Scientist: The target is invasion protein IalB from Gammaproteobacteria, a protein involved in pathogenesis; the chain here may be only one domain of it. The binder is a minibinder of 71 residues.
Target sequence: MSQRFLRPALFLAPLLLAGQAFAQSAPNNAQEPQPSVTEKYGDWQVICRIARNADRSVQLCAITQQKDSAKGQRMLVTELRPNREGVDGILVLPFGVAVTKPISLQIDKRSLENRPFHTCIPQGCVVPVEFVGDVFKQLQRGGRLTVTTPVANGETASESLSLKGFSKAYDRAKELTKPL
Starting binder: SDDDWDEVDKIMEEVAEEEEKEFERAMKEFLSGNGSSSEDDERFWRRILQIAVLLFIAARIKKKWKKKRRR

Here is the predicted structure of the unmutated complex.
């Protein structure tokens, strides 16, 4: 639950740039999306990218899954990065959720600690998550992760992600994440 | 190895400031209203998502460092 990422003045005061190409011409050659490793394990995808500043570079790999409605609307997106103790990352829920109330999480039928929303970005409303220790072991052995979200009309909506391939995707993303 | 993971976490924290700048540039591009193909829109959404993930994780790493130093 970091406050530094979401300083509103930085994100709510966009600058209109008519000449985007000039803003990105010289220092941004390496900021184009890098070719990424993309591998699929069950229902999870491993994606990698390079993050850098002037001094340091790192290849970061994450595992991701997206659940769509029958009409093709993104209903739930997750991107999780391996860490020493499990995984760390975010869930993204569609607009229209009741952001003042936490979401509920279950692995199969086992309830986890509720999580608050942190902010909304163009992709939807973000819930930071970290699954470590026993919870992480439950993800490796479980079948489904279910997210139950309060919506603005006072009802709830649930979406589930398959955990098929989660452990293999985690292992591969961990293997591929390294300093450069 | 375990040393590599500490190094990765350290680098993530060190690059977070540059990633915030990238987020700002990407949001300005998005809000400028310049038309792009549906494939460019997906690339933009992927880029913003990946930056957001890094920034949330880096903030958590920094918070853990503060707790460790207090002890």
């Amino acid at each position: 639950m970091s406050q530094r990422f979401l300083r509103p003045a930085l994100f709510l005061a966009p600058l209109l740039l008519a000449g985007q190409a000039f803003a990105q011409s010289a220092p941004n050659n390496a900021q184009e999306p890098q070719p990424s490793v993309t591998e699929k394990y069950g229902d999870w995808q491993v994606i990698c990218r390079i993050a850098r500043n002037a001094d340091r570079s790192v290849q970061l790999c994450a595992i991701t899954q997206q659940k769509d409605s029958a009409k093709g609307q993104r209903m739930l997106v997750t991107e999780l990065r391996p860490n020493r103790e499990g995984v760390d990352g975010i869930l993204v829920l569609p607009f229209g959720v009741a952001v003042t109330k936490p979401i509920s999480l279950q692995i199969d039928k086992r309830s986890l600690e509720n999580r608050p929303f942190h902010t909304c970005i163009p992709q939807g409303c973000v819930v930071p998550v970290e699954f470590v220790g026993d919870v992480f072991k439950q993800l490796q052995r479980g079948g489904r992760l279910t997210v139950t979200t309060p919506v603005a009309n006072g009802e709830t909506a649930s979406e589930s992600l398959s955990l098929k391939g989660f452990s293999k995707a985690y292992d591969r993303a961990k293997e591929l994440t390294k300093p450069l | 190895s375990d040393d590599d993971w500490d190094e990765v976490d350290k680098i993530m924290e060190e690059v977070a400031e540059e990633e915030e700048k990238e987020f700002e540039r990407a949001m300005k591009e998005f809000l400028s209203g310049n038309g792009s193909s549906s494939e460019d829109d997906e690339r933009f959404w992927r880029r913003i998502l990946q930056i957001a993930v890094l920034l949330f994780i880096a903030a958590r790493i920094k918070k853990k460092w503060k707790k460790k130093r207090r002890r």
What does the site look like?

Colleague: It is mostly strands and loops, and it mixes charge with grease. Target arginines (Arg49, Arg56, Arg81, Arg84) lie near binder helix 1, while target acids (Glu79, Asp88, Glu130) lie near helix 2. Between them are greasy target residues such as Val58, Leu60 and Ile90. Structures and binding changes alike come from a prediction model's view of the interface; nothing is measured in the lab.

Scientist: I'm curious whether Ile11→Phe + Met12→Trp on helix 1, with Gln50→Glu + Arg60→Val on helix 2, is predicted to hold the target more firmly than the starting design.

Colleague: No, far less firmly, by prediction. In the start, Ile11 packs against target Arg56, Val58 and Pro179, Met12 against Leu60 and Arg81, and Gln50 against Arg49. Arg60 forms salt bridges with Asp88 and Glu130. The variant has no reliable modelled placement, so its new contacts can't be read. Valine carries no charge, so losing those salt bridges may contribute, but four mutations share the blame. The start remains the running best.

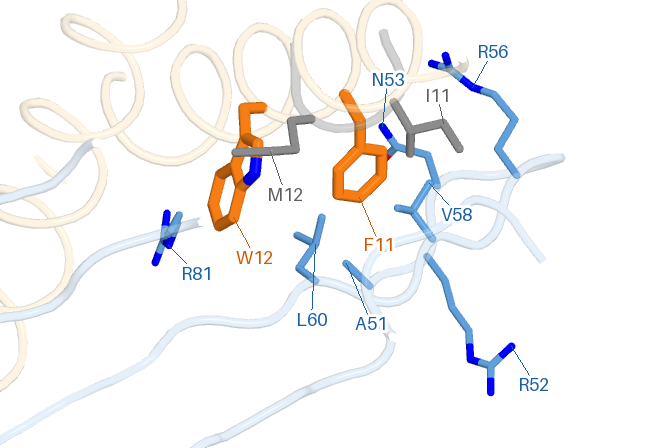
Close-up of Ile11→Phe and Met12→Trp, old side chains gray and new ones orange, with target residues including Arg56, Val58 and Leu60 in blue. In every panel, a dashed line is a polar contact in that particular model; the description keeps to bonds found in a majority of the models.

Scientist: What is the expected binding outcome of Glu24→Lys + Val53→Ile + Lys62→Leu + Lys64→Phe?

Colleague: Probably diminished binding. Residues 24 and 62 have no steady contact before or after, and Ile53 keeps Val53's packing on target Glu79 and Ile90. The visible loss is at 64, where lysine's salt bridge with target Glu130 disappears. Phenylalanine has no charge to replace it, which may explain the drop. The start stays in front.

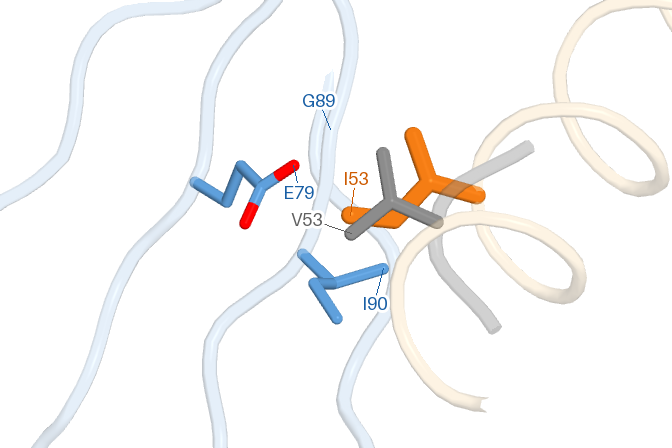
Close-up of Val53→Ile with target residues Glu79, Gly89 and Ile90.

Scientist: Does Glu22→His + Trp45→Phe + Ile57→Arg + Lys64→His strengthen, weaken or preserve binding, by your best estimate?

Colleague: Weakens it greatly, by this estimate. Before the change, Trp45 packs on target Gln123, Ile57 on Arg81 and Asp88, and Lys64 pairs with Glu130; Glu22 touches nothing steadily. No dependable pose emerges afterwards. Histidine is a weaker positive partner for Glu130 than lysine, which may be one part of it, but the mutations can't be separated. None is kept.

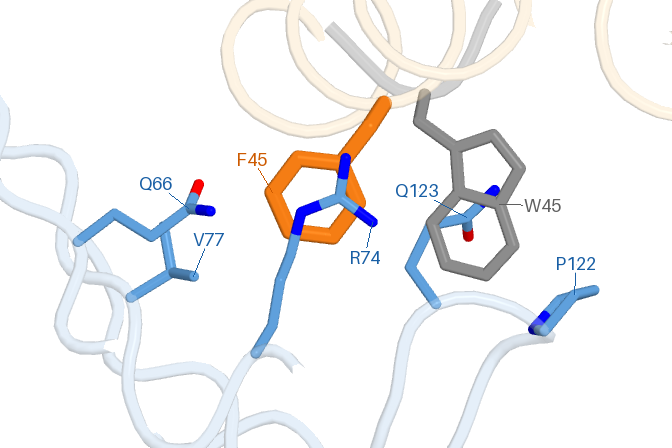
Close-up of Trp45→Phe with target residues including Arg74, Val77, Pro122 and Gln123.

Scientist: Is Asp2→Gln + Glu20→Val + Glu29→Ile + Ile51→Gln predicted to bind more firmly than the running best?

Colleague: No, far less firmly, as modelled. Asp2 has a salt bridge with target Arg84 that neutral glutamine can't form. Ile51 only grazes Arg49, and residues 20 and 29 make no steady contact. The model finds no trustworthy placement for the variant, and the old contacts alone don't account for so large a fall. The start is still the one to beat.

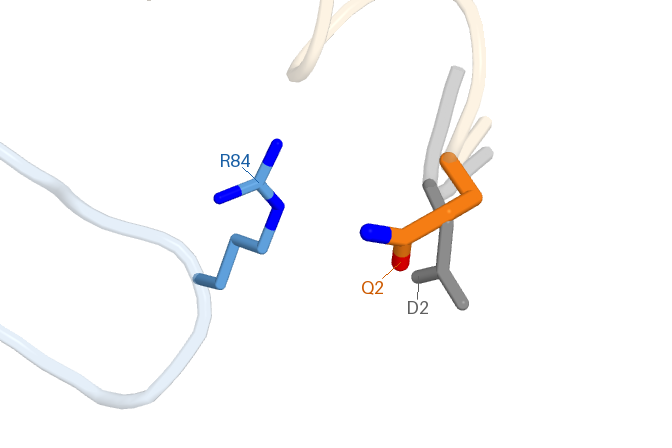
Close-up of Asp2→Gln with target residue Arg84.

Scientist: What do you expect for binding with Val15→Asn on helix 1 + Lys68→Arg near the end of helix 2?

Colleague: Probably diminished binding. Val15 packs on target Ala51, Arg52 and Asn53; Asn15 merely brushes them. Asparagine is polar and gains no hydrogen bond here to repay the lost greasy packing, a likely reason for the drop. Residue 68 has no steady contact either way. Both mutations are dropped.

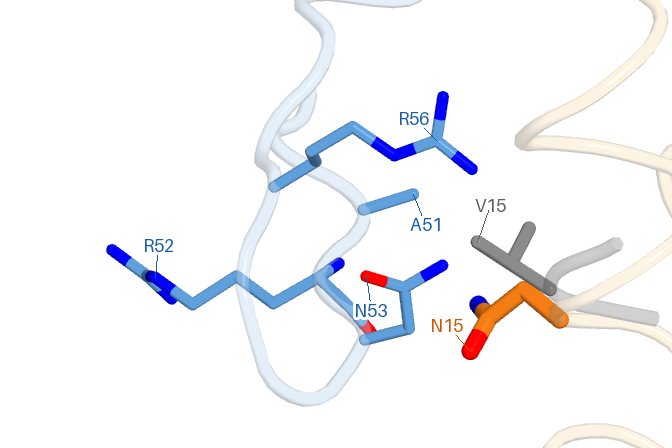
Close-up of Val15→Asn with target residues Ala51, Arg52, Asn53 and Arg56.

Scientist: Your best estimate for Arg46→Tyr + Leu55→Met: stronger, weaker or preserved?

Colleague: Preserved, by this estimate. Arg46 has a salt bridge with target Glu79; Tyr46 hydrogen-bonds to target Gln66 instead. One polar contact replacing another may be why little changes. Residue 55 has no steady contact in either version. With no gain, the start is retained.

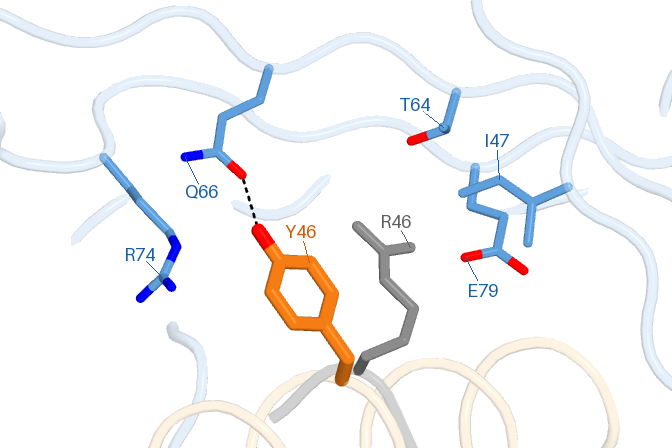
Close-up of Arg46→Tyr with target residues including Gln66, Arg74 and Glu79.

Scientist: And does Glu42→Gln + Trp45→Leu + Leu54→Trp + Lys62→Val hold the target more firmly, by prediction?

Colleague: No, much less firmly, by prediction. Gln42 loses the salt bridge with target Arg74, and Leu45 only skims Pro122 and Gln123, where Trp45 packs on Gln123. Leu54 sits on target Leu60, whereas Trp54 lands on Arg49 and Ala62. Residue 62 stays out of contact. The whole pose shifts, perhaps because tryptophan is much bulkier than leucine, though nothing isolates it. The start stands.

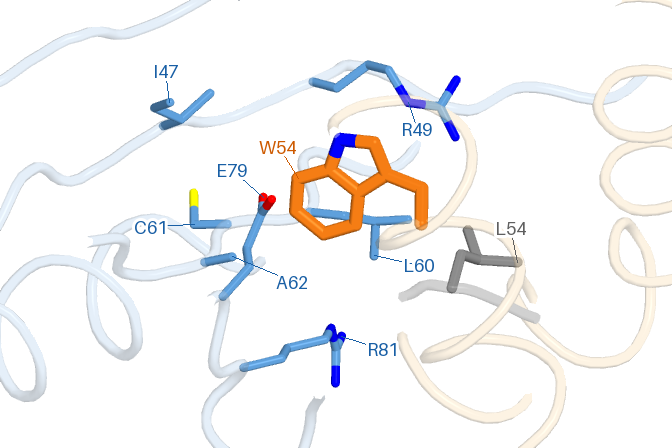
Close-up of Leu54→Trp with target residues including Arg49, Leu60 and Ala62.

Scientist: What is the expected outcome of Asp9→Glu + Gln50→Glu?

Colleague: Probably unchanged binding. Asp9 pairs with target Arg81 and Glu9 with Arg84, so an acid still meets an arginine, which may be why the change is tolerated. Glu50 still packs on target Arg49 but loses the hydrogen bond from its backbone. This also makes Gln50→Glu a less likely culprit in the first variant. Neither mutation is adopted.

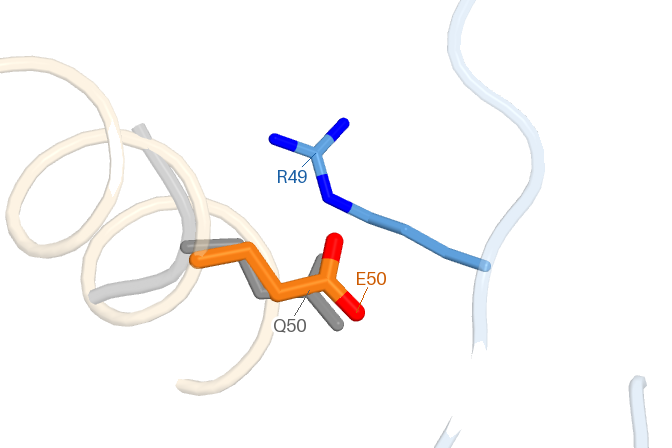
Close-up of Gln50→Glu, the old binder laid onto the new pose, with target residue Arg49.

Scientist: Would Phe44→Lys + Arg70→Lys, both on helix 2, strengthen, weaken or preserve binding?

Colleague: Strengthens it, by this estimate. Yet the contacts say little about why. Phe44 only grazes target Gln123, Lys44 makes no steady contact, and residue 70 has none before or after. Binder Arg46 gains a hydrogen bond to target Gln66. Perhaps a charged side chain simply suits a spot where a greasy ring finds little to pack on. Both mutations carry forward in the new running best.

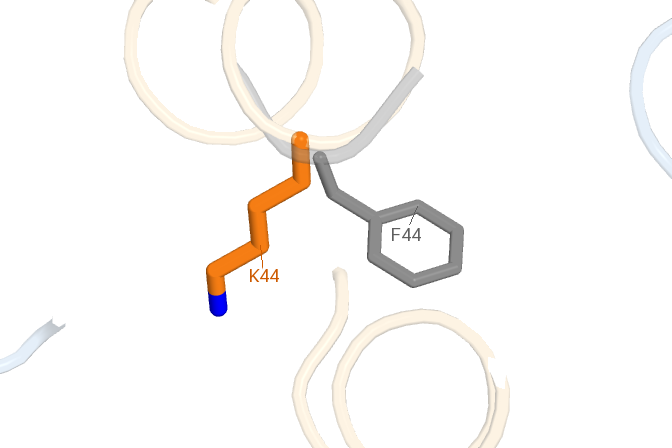
Close-up of Phe44→Lys, with no target residue close enough to be drawn.

Scientist: On that background, is Ala26→Val + Lys68→Arg predicted to grip more firmly?

Colleague: No, just as firmly, by prediction. Neither position has a steady target contact in either form, and both changes are conservative, which fits the flat result. It also makes Lys68→Arg a less likely cause of the earlier loss with Val15→Asn. The running best keeps Ala26 and Lys68.

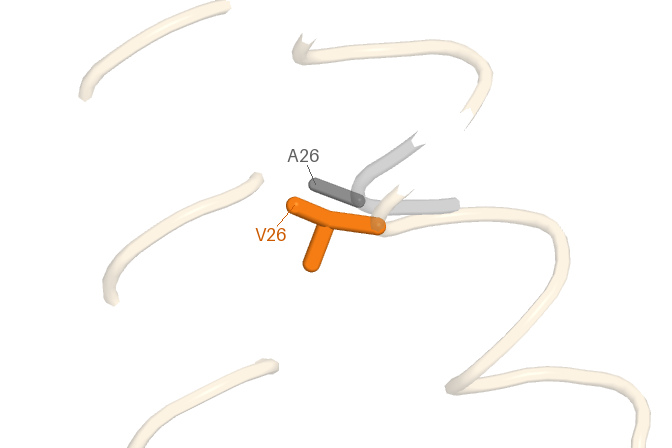
Close-up of Ala26→Val, with no target residue close enough to be drawn.

Scientist: What binding do you expect from Ile11→Val + Ala52→Leu?

Colleague: Probably unchanged binding. The smaller Val11 keeps target Arg56 and Val58 but loses Pro179. Leu52 packs on target Val126, where Ala52 just touches Ile121. A little grease lost in one place and gained in another may balance out. The running best is unaltered.

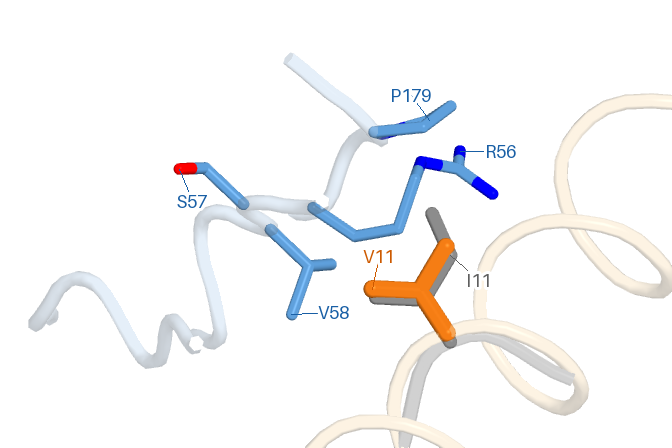
Close-up of Ile11→Val with target residues Arg56, Ser57, Val58 and Pro179.

Scientist: Your estimate for Val8→Ile + Met27→Gln + Ser32→Glu + Phe56→Ile?

Colleague: Strengthens binding, by this estimate. Ile8 still packs on target Val58, Thr177 and Pro179, and Ile56 on Ile90, His118 and Pro128. Gln27 keeps Pro122 and adds a hydrogen bond to target Gln123, a polar match that may help. Residue 32 has no steady contact. The credit can't be divided among the four, and all of them carry forward in the new running best.

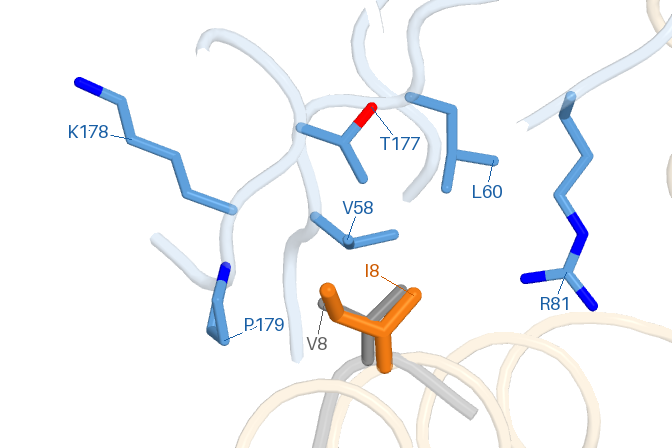
Close-up of Val8→Ile with target residues including Val58, Thr177, Lys178 and Pro179.

Scientist: Does Leu49→Ile + Ala52→Leu then bind more firmly, as predicted?

Colleague: No, just as firmly, as modelled. Ile49 packs on target Glu79 and Ile90, where Leu49 has Ile90 alone. Leu52 again reaches Val126, but binder Phe23 loses Ile121 and Ile56 loses Ile90. Leucine and isoleucine are similar in size and greasiness, so a small effect is unsurprising. Neither is kept.

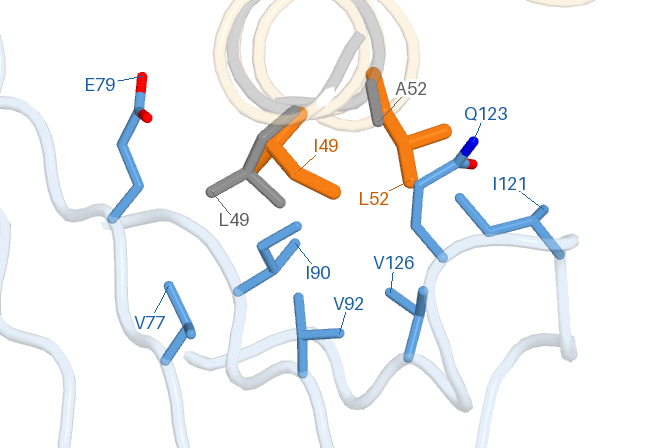
Close-up of Leu49→Ile and Ala52→Leu with target residues including Glu79, Ile90 and Val126.

Scientist: What is the expected outcome of Asp6→Phe + Glu7→Met + Glu19→Lys + Ile48→Val?

Colleague: Probably diminished binding. Asp6, Glu7 and Glu19 have salt bridges with target Arg84, Arg56 and Arg49, and all three vanish. Met7 keeps its packing on Pro179 and Val48 its packing on Gln123. Losing three acids opposite arginines is the likely reason, though their shares are unknown. The running best holds.

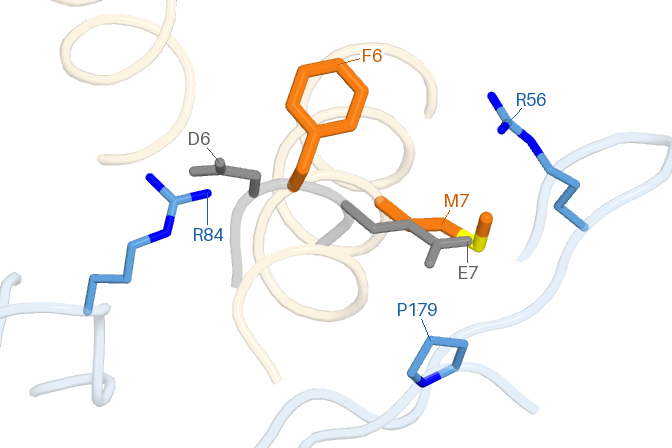
Close-up of Glu7→Met and Asp6→Phe with target residues Arg56, Arg84 and Pro179.

Scientist: And Gln50→Glu + Val53→Ala: stronger, weaker or preserved?

Colleague: Preserved, by this estimate. Glu50 stays on target Arg49 but comes close to Glu79, a like charge. Ala53 still packs on Glu79 and Ile90. The attraction to arginine may offset the repulsion from glutamate. Neither mutation is taken up.

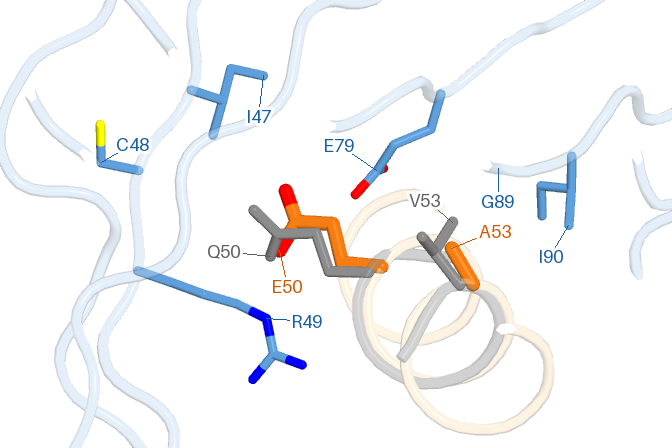
Close-up of Gln50→Glu and Val53→Ala with target residues including Arg49, Glu79 and Ile90.

Scientist: So which design comes out on top?

Colleague: The one carrying Val8→Ile, Met27→Gln, Ser32→Glu, Phe44→Lys, Phe56→Ile and Arg70→Lys. Its predicted binding is far better than the start's; whether it really binds is unknown.
Final binder: SDDDWDEIDKIMEEVAEEEEKEFERAQKEFLEGNGSSSEDDERKWRRILQIAVLLIIAARIKKKWKKKRKR

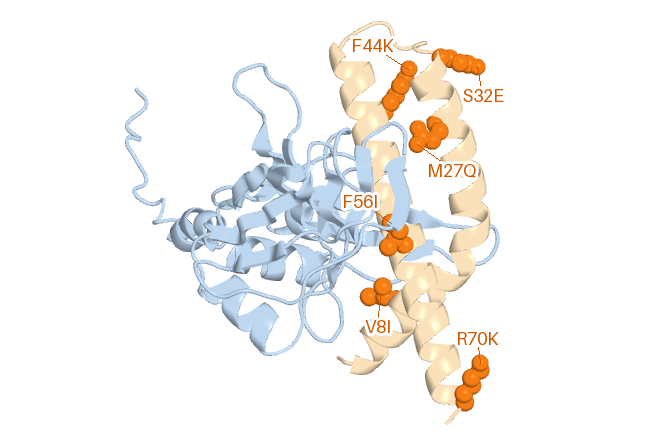
The whole final complex, target pale blue and binder pale orange, with the side chains that differ from the start as orange spheres.

Scientist: What does this target want from a binder?

Colleague: The predictions favor acids on helix 1 at positions 6, 7, 9 and 19, facing target Arg84, Arg56, Arg81 and Arg49. Aspartate or glutamate serves at 9, but removing the other three together costs binding. On helix 2 they favor positive charge at 60 and 64, facing Asp88 and Glu130; every variant lacking it does worse, always with other mutations present.

Between the charges, they favor greasy side chains of moderate size at 8, 11, 49, 53 and 56, where several small swaps are tolerated. Position 15 seems to need valine rather than a polar residue. Trp45 and Leu54 look worth keeping, though the variants that change them are mixed. Glutamine at 27 suits target Gln123, and position 50 accepts glutamine or glutamate.

What to avoid, on these predictions, is stripping charges that face an opposite charge. Large aromatics at 11, 12 or 54 are also suspect, though never tested alone.